# Mutating a nanobody against a Sulfolobaceae esterase

The starting design is a nanobody that lies across several strands and adjoining loops of an esterase from Sulfolobaceae.

Target sequence: MQNLEYVFEDVVRIYDTDAQGIAHYAAYYRFFTNTIEKFFNEKVGIPYPNVNEELWFVMVESHAVYHKPVKLGDRLTVLLSVKLLSKKVIRFDLKILNKGDLTTEGYLIQVAINPKIWKSVEIPKEILDKLSLT

Starting nanobody: QVQLQESGGGLVQAGGSLRLSCAASGNISSYMLLGWYRQAPGKEREFVAGIVRDVTEYADSVKGRFTISRDNAKNTVYLQMNSLKPEDTAVYYCAAKDFRRKTDYWGQGTQVTVSS

Computed backbone of the complex, before any changes:
Amino acid sequence: MQNLEYVFEDVVRIYDTDAQGIAHYAAYYRFFTNTIEKFFNEKVGIPYPNVNEELWFVMVESHAVYHKPVKLGDRLTVLLSVKLLSKKVIRFDLKILNKGDLTTEGYLIQVAINPKIWKSVEIPKEILDKLSLT
Amino acid sequence: QVQLQESGGGLVQAGGSLRLSCAASGNISSYMLLGWYRQAPGKEREFVAGIVRDVTEYADSVKGRFTISRDNAKNTVYLQMNSLKPEDTAVYYCAAKDFRRKTDYWGQGTQVTVSS
């Protein structure tokens, strides 16, 4: 299965940090999700996570491992790799670099859902073509 | 397998400039970090600057003075070092880091000496 890769730059902001000035664990999901949103908007050119009235991407699993903290003002390089697990399921793998170090790695797993009937569906070929995952 | 070769080091007076080059060969992906690290005598190797595709990052101590750039056609990474200080004296290493395979490749290093 072919992986599509994307790189994004983010910055740790005051609302990402706890009372100690260090990014709290929930902030890393902002970095993950912001990267995925930019990938869809800038590289793929389709709306995300609500692609259209018959197709939503719905998260069903997430995981993160925190190796090193990041702090207010740090510039982060976020690496994204995207692959199909099945005709219905996309996996997003994310790694966050800060000052040349891998600080965090994680993944999000999302299922293609038709929201009108709330059932999983195969990702349409036209969407797969835009993602370059065929 | 990746091979890296640095050049451009030398002796320079404080306030001066140097440009380091790192020629890369082998299977370089755009998803790898290409970067510069340095090690002064008695100290640990530290990050200086890195680039992944077009995204750059700098250590706080060199921000505003050093610029990393990449020539994709020549498969070469550059470090432009301006306003050099004696504290910048170190062996500078080029690195390619593959976070997918968790494999790092290093050059042999080039000495930069900044005299006061």

All structures and binding outcomes here come from computation, not measurement. Numbering is sequential along each chain, and residues belong to the nanobody unless marked as the target's.

Y31 in CDR1 and V52, R53 and V55 in CDR2 cover the strands around target E5, V7 and L79. Framework Y37 and F47, together with E57 and K97, meet the target's K99–G100 loop. In CDR3, F99 rests on target K95, L97 and L102, while R100 and K102 form salt bridges with target E5 and E105, respectively. Each step mutates the parent sequence, meaning the best design so far.

Step 1. What does Y31D+V52I+R53Q do? Result: It is predicted to boost binding and is carried forward. All three new side chains meet target L4, and D31 hydrogen-bonds to its backbone, replacing the tyrosine's strand contacts. Q53 also removes a positive charge near target K43. Together these changes may outweigh the bonds R53 and R100 formerly made to target E5.

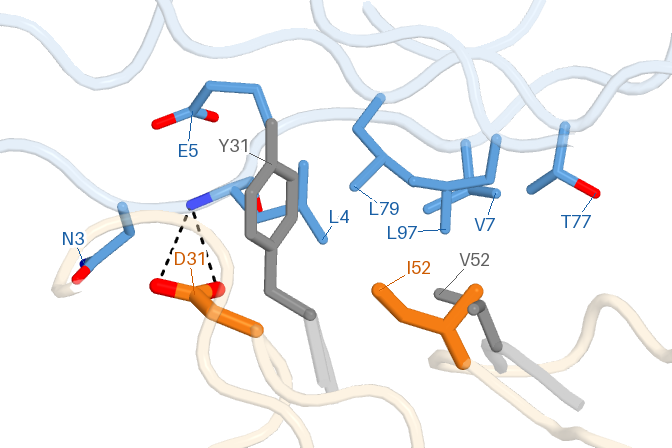
Y31D and V52I near target L4, V7 and L79, with old side chains gray, new ones orange and target residues blue. Throughout, dashed lines are the polar contacts of just the one model drawn; some don't hold up in repeat predictions, and the text doesn't count them.

Step 2. How does R100L fare? Result: The modelled interface improves greatly, and L100 joins the parent sequence. Arginine's hydrogen bond to the target Q2 backbone gives way to leucine packing against target N3, L4 and K95, while F99 gains contact with target L79. A nonpolar side chain probably suits this spot better than a positive charge beside a lysine.

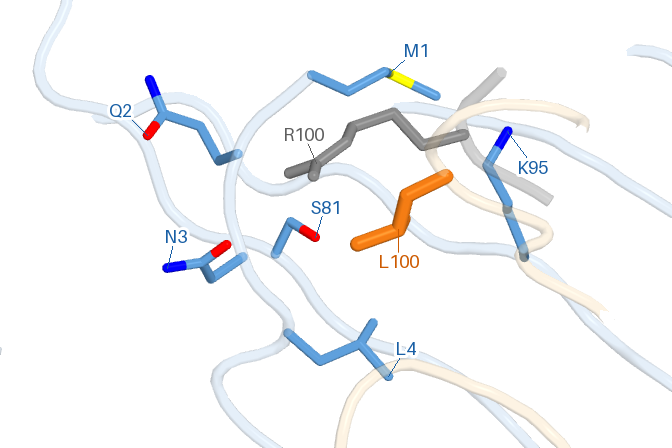
R100L beside target Q2, N3, L4 and K95.

Step 3. What follows from S29T? Result: It is predicted to be tolerated, with no real gain, and is not kept. Neither serine nor threonine makes lasting contact with the target, which may explain the indifference.

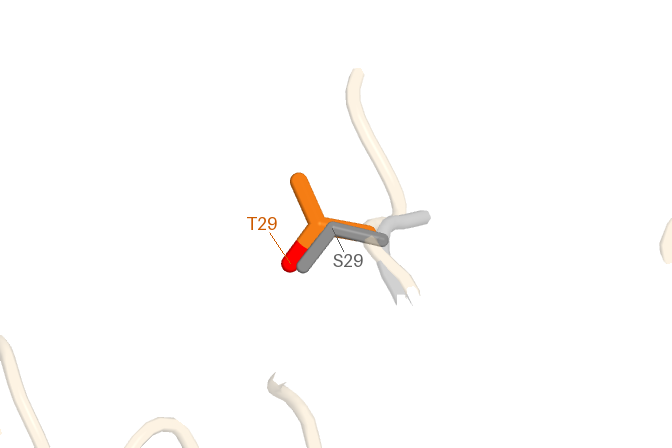
S29T, with no target residue near enough to show.

Step 4. How does F99K affect the design? Result: It is predicted to weaken binding sharply, so F99 stays. The ring's contacts with target L79, L97 and L102 vanish, and the nanobody docks differently, with lysine against target L85. The leucine cluster appears to need a hydrophobic partner.

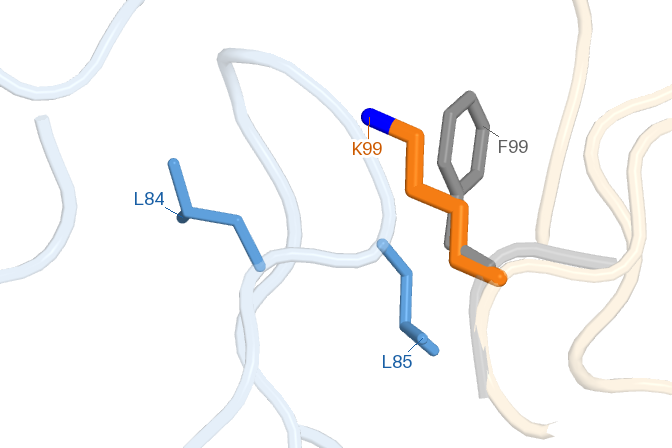
F99K near target L84 and L85, with the old binder overlaid on the new pose.

Step 5. What happens with D31S+F99W+R101I? Result: The set is predicted to be very damaging and is dropped. In the parent sequence, D31 holds target L4, F99 covers the leucine cluster and R101 hydrogen-bonds to target N3. The variant cannot be placed reliably, so contacts cannot show which mutation is responsible.

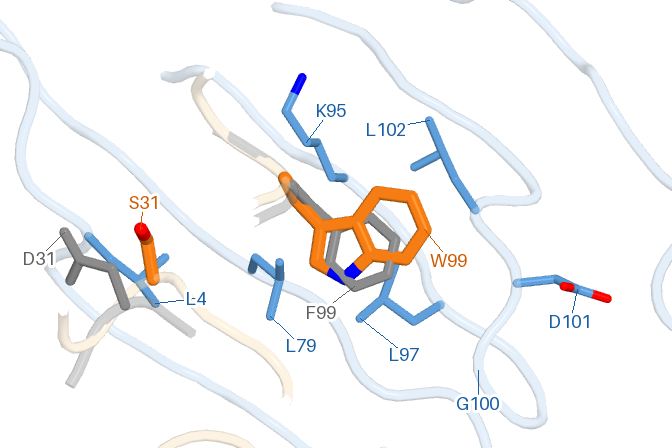
F99W and D31S with target L4, L79, L97 and L102.

Step 6. What is the effect of S30G+E57H+L100F? Result: The modelled interaction gets weaker, and the parent sequence stands. H57 trades glutamate's salt bridge and hydrogen bond with target K99 for contacts with target R75 and T77. F100 leaves target N3 and L4 for a patch around target S81, while G30 only grazes the surface. The new contacts apparently fail to repay the losses.

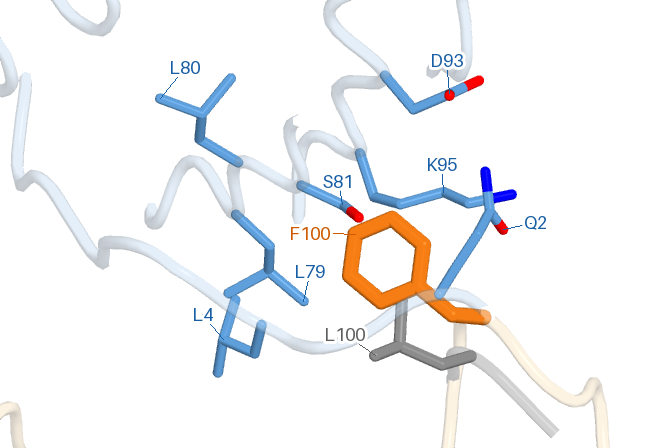
L100F among target Q2, L4, L79, S81 and K95.

Step 7. How does S30R+D104E fare? Result: The pair is predicted to be advantageous and is kept. Neither position steadily touches the target before or after, so direct contacts do not explain the gain. Elsewhere, K97 gains a hydrogen bond to the target G100 backbone and a salt bridge with target D101, while E57 loses its bridge to target K99.

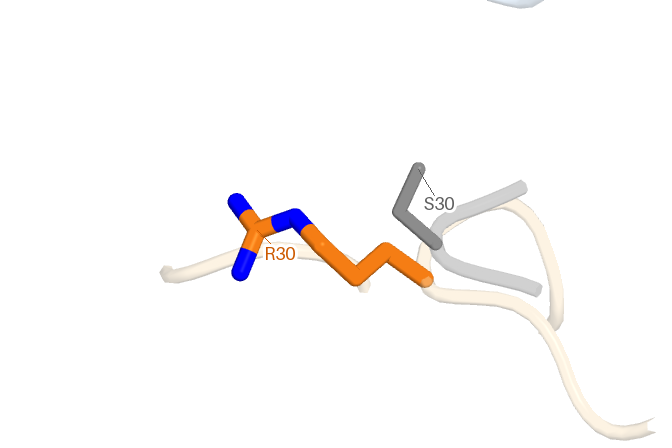
S30R, with no target residue within drawing range.

Step 8. What does E57D do? Result: Predicted binding is essentially unchanged, and E57 stays. The shorter acid keeps the backbone hydrogen bond to target K99 and adds packing and a salt bridge there, but K97 loses its bonds to target G100 and D101. These effects may cancel.

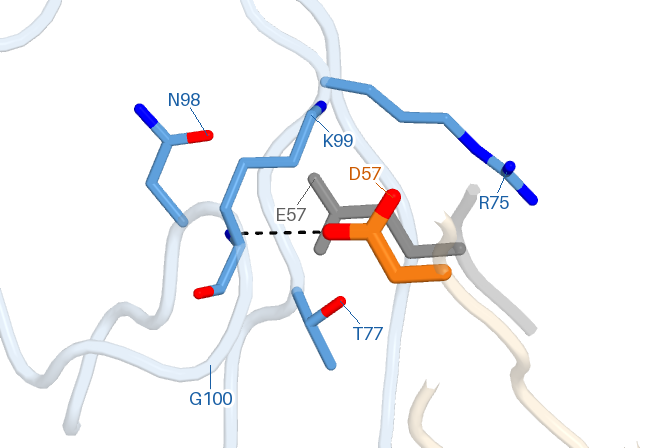
E57D beside target N98, K99 and G100.

Step 9. What comes of L33K+I52L? Result: The modelled interface deteriorates markedly, and neither mutation is kept. L52 meets target L4, V7 and L79 just as isoleucine does. K33, however, only brushes target G100, where leucine packs, and K97 loses its bonds to that loop. The added charge is the likelier cause, though it is not tested alone.

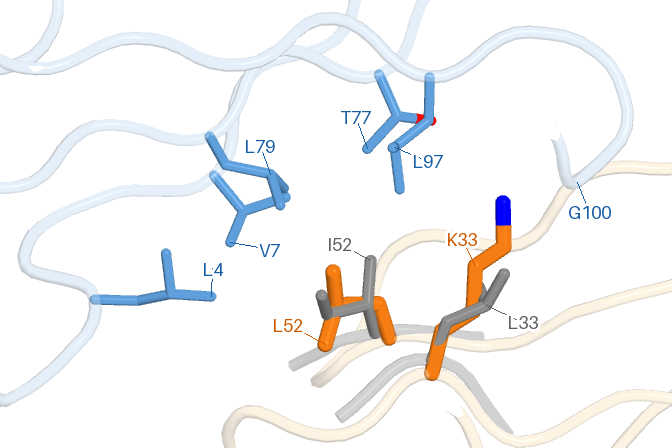
I52L and L33K with target V7, L79, L97 and G100.

Step 10. How does the design respond to D31L+T56Q+L100Q? Result: The combination is predicted to diminish binding greatly and is discarded. L31 lies against target E5 and L79, giving up the backbone bond to target L4. Q100 hydrogen-bonds to target S81 instead of covering target N3 and L4, and position 56 remains marginal. Releasing target L4 at both positions plausibly explains the decline.

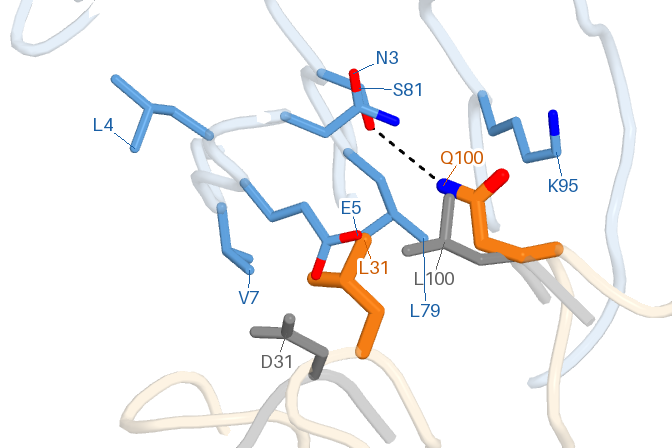
L100Q and D31L near target L4, E5, L79 and S81.

Step 11. What happens with S29T+Q53W+K102Y? Result: The modelled interaction gets stronger, and all three enter the parent sequence. Where glutamine touches only target V7, W53 spreads along target L4, E5, Y6 and V7. Y102 replaces a disengaged lysine and hydrogen-bonds to target K95 and E105. T29 makes no steady contact and is neutral in step 3, so one or both aromatics probably supply the gain.

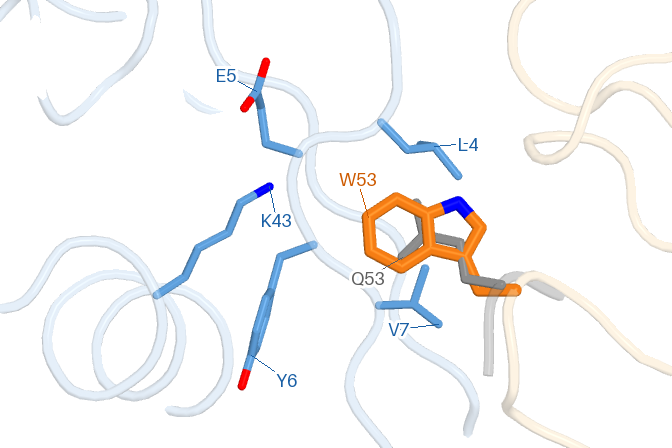
Q53W alongside target L4, E5, Y6 and V7.

Step 12. What is the effect of D31L+Y102Q? Result: The pair is predicted to be severely damaging and is not kept. No dependable docking emerges. Leucine cannot reproduce aspartate's hydrogen bond to target L4, and glutamine lacks the ring that lies on target E105, so either could contribute.

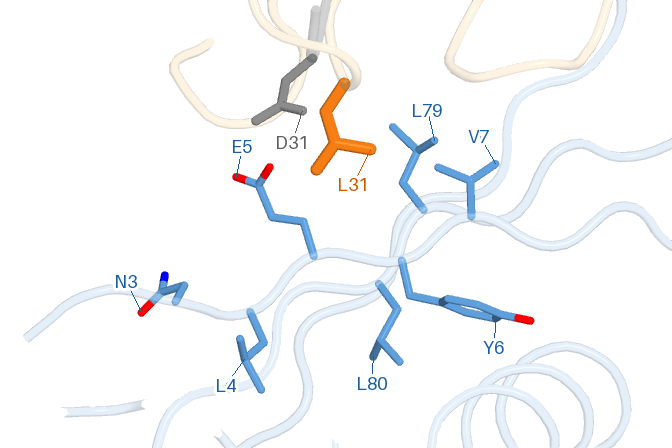
D31L near target L4, E5 and L79.

Step 13. How does K97V+Y102G fare? Result: The modelled interaction gets much weaker, leaving the parent sequence in place. Neither smaller residue stays in touch with the target. K97's bonds to target G100 and D101 disappear along with Y102's to target K95 and E105, suggesting that at least one set matters.

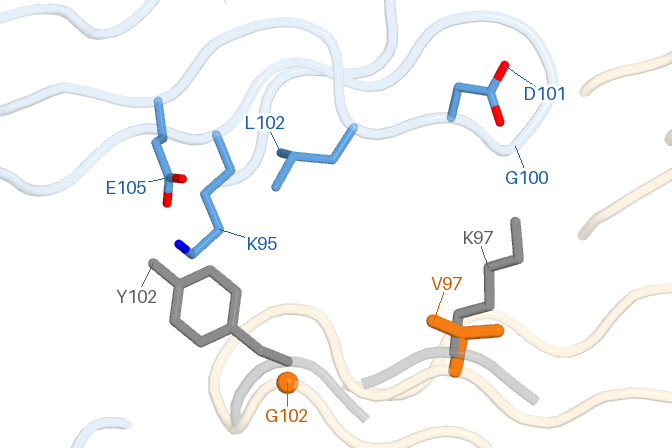
Y102G and K97V with target K95, G100, D101 and E105.

Step 14. What does L33G+E57Q+Y102R do? Result: It is predicted to weaken binding substantially and is dropped. G33 loses leucine's contact with target G100, and Q57 moves from target N98 and K99 to target R75 and T77. R102 forms a salt bridge with target E105 and reaches target H67, but the nanobody shifts and both D31 and W53 leave target L4. The new polar bonds seem not to compensate.

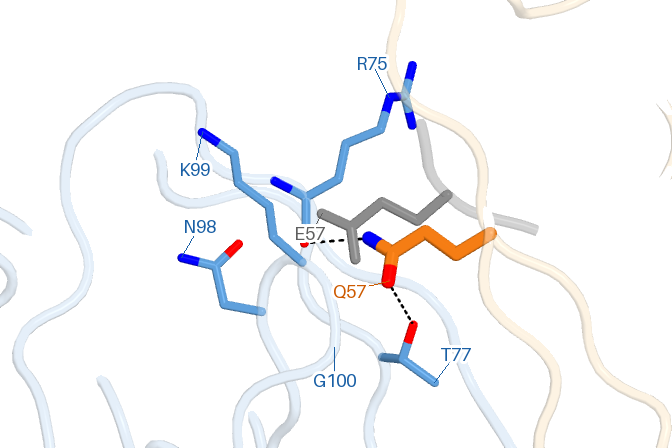
E57Q among target R75, T77, N98 and K99.

Step 15. What follows from L100S+Y102H? Result: The modelled interface deteriorates sharply, and the parent sequence is retained. Serine gives up leucine's packing against target N3 and L4. Histidine only skims target E105, without tyrosine's hydrogen bonds. Both may be too short to fill their sites.

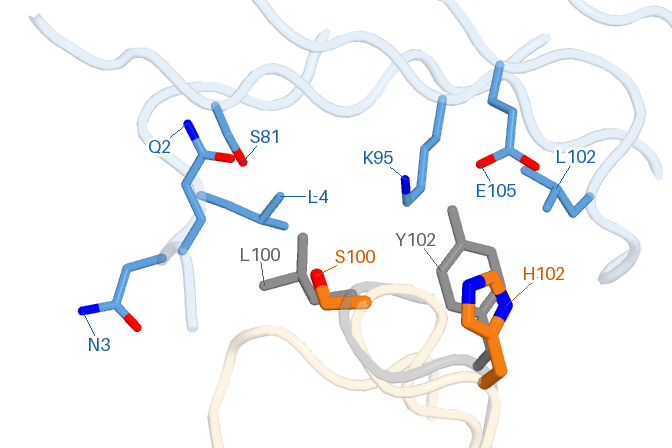
L100S and Y102H near target N3, L4, K95 and E105.

Step 16. How does I52E+W53D affect the design? Result: It is predicted to diminish binding severely and is not kept. The parent sequence sets I52 against target L79 and W53 along target L4 to V7, whereas the variant has no trustworthy placement. Two acids probably suit this largely nonpolar patch poorly, especially beside target E5.

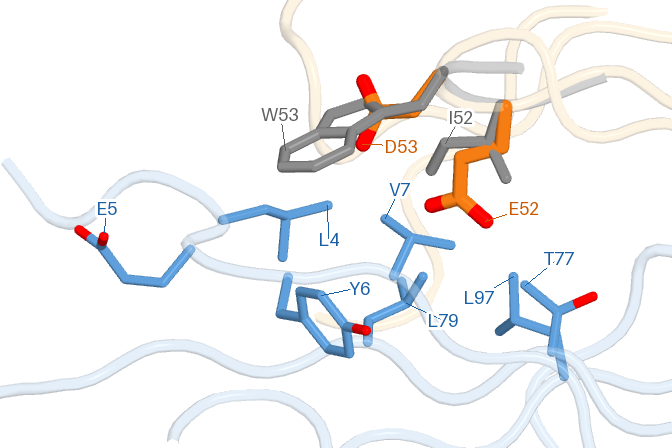
I52E and W53D near target L4, E5, V7 and L79, with the variant overlaid on the earlier pose.

The best design overall comes from step 11. It carries S29T+S30R+Y31D+V52I+R53W+R100L+K102Y+D104E, has a confidently modelled interface and is predicted to bind far better than the start.

Final nanobody: QVQLQESGGGLVQAGGSLRLSCAASGNITRDMLLGWYRQAPGKEREFVAGIIWDVTEYADSVKGRFTISRDNAKNTVYLQMNSLKPEDTAVYYCAAKDFLRYTEYWGQGTQVTVSS

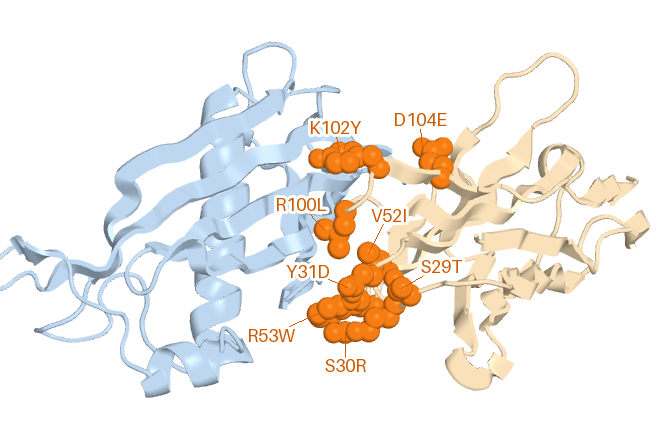
The final complex, with the target pale blue, the binder pale orange and side chains that differ from the start as orange spheres.

The predictions favor hydrophobic cover for the target's N-terminal stretch and leucine cluster. The clearest evidence, from single mutations, supports leucine at 100 against target N3 and L4, and phenylalanine at 99 against target L79, L97 and L102. Combined mutations suggest an aliphatic residue at 52 and a broad aromatic at 53.

Around this core, they favor aspartate at 31 for the target L4 backbone and tyrosine at 102 for target K95 and E105. The target's N98–D101 turn appears best served by leucine at 33, either acid at 57 and lysine at 97, although these preferences rest mostly on grouped mutations. The predictions argue against lysine at 99 and, less directly, against charge at 33, acids at 52 and 53, polar residues at 100, and smaller side chains at 97 and 102.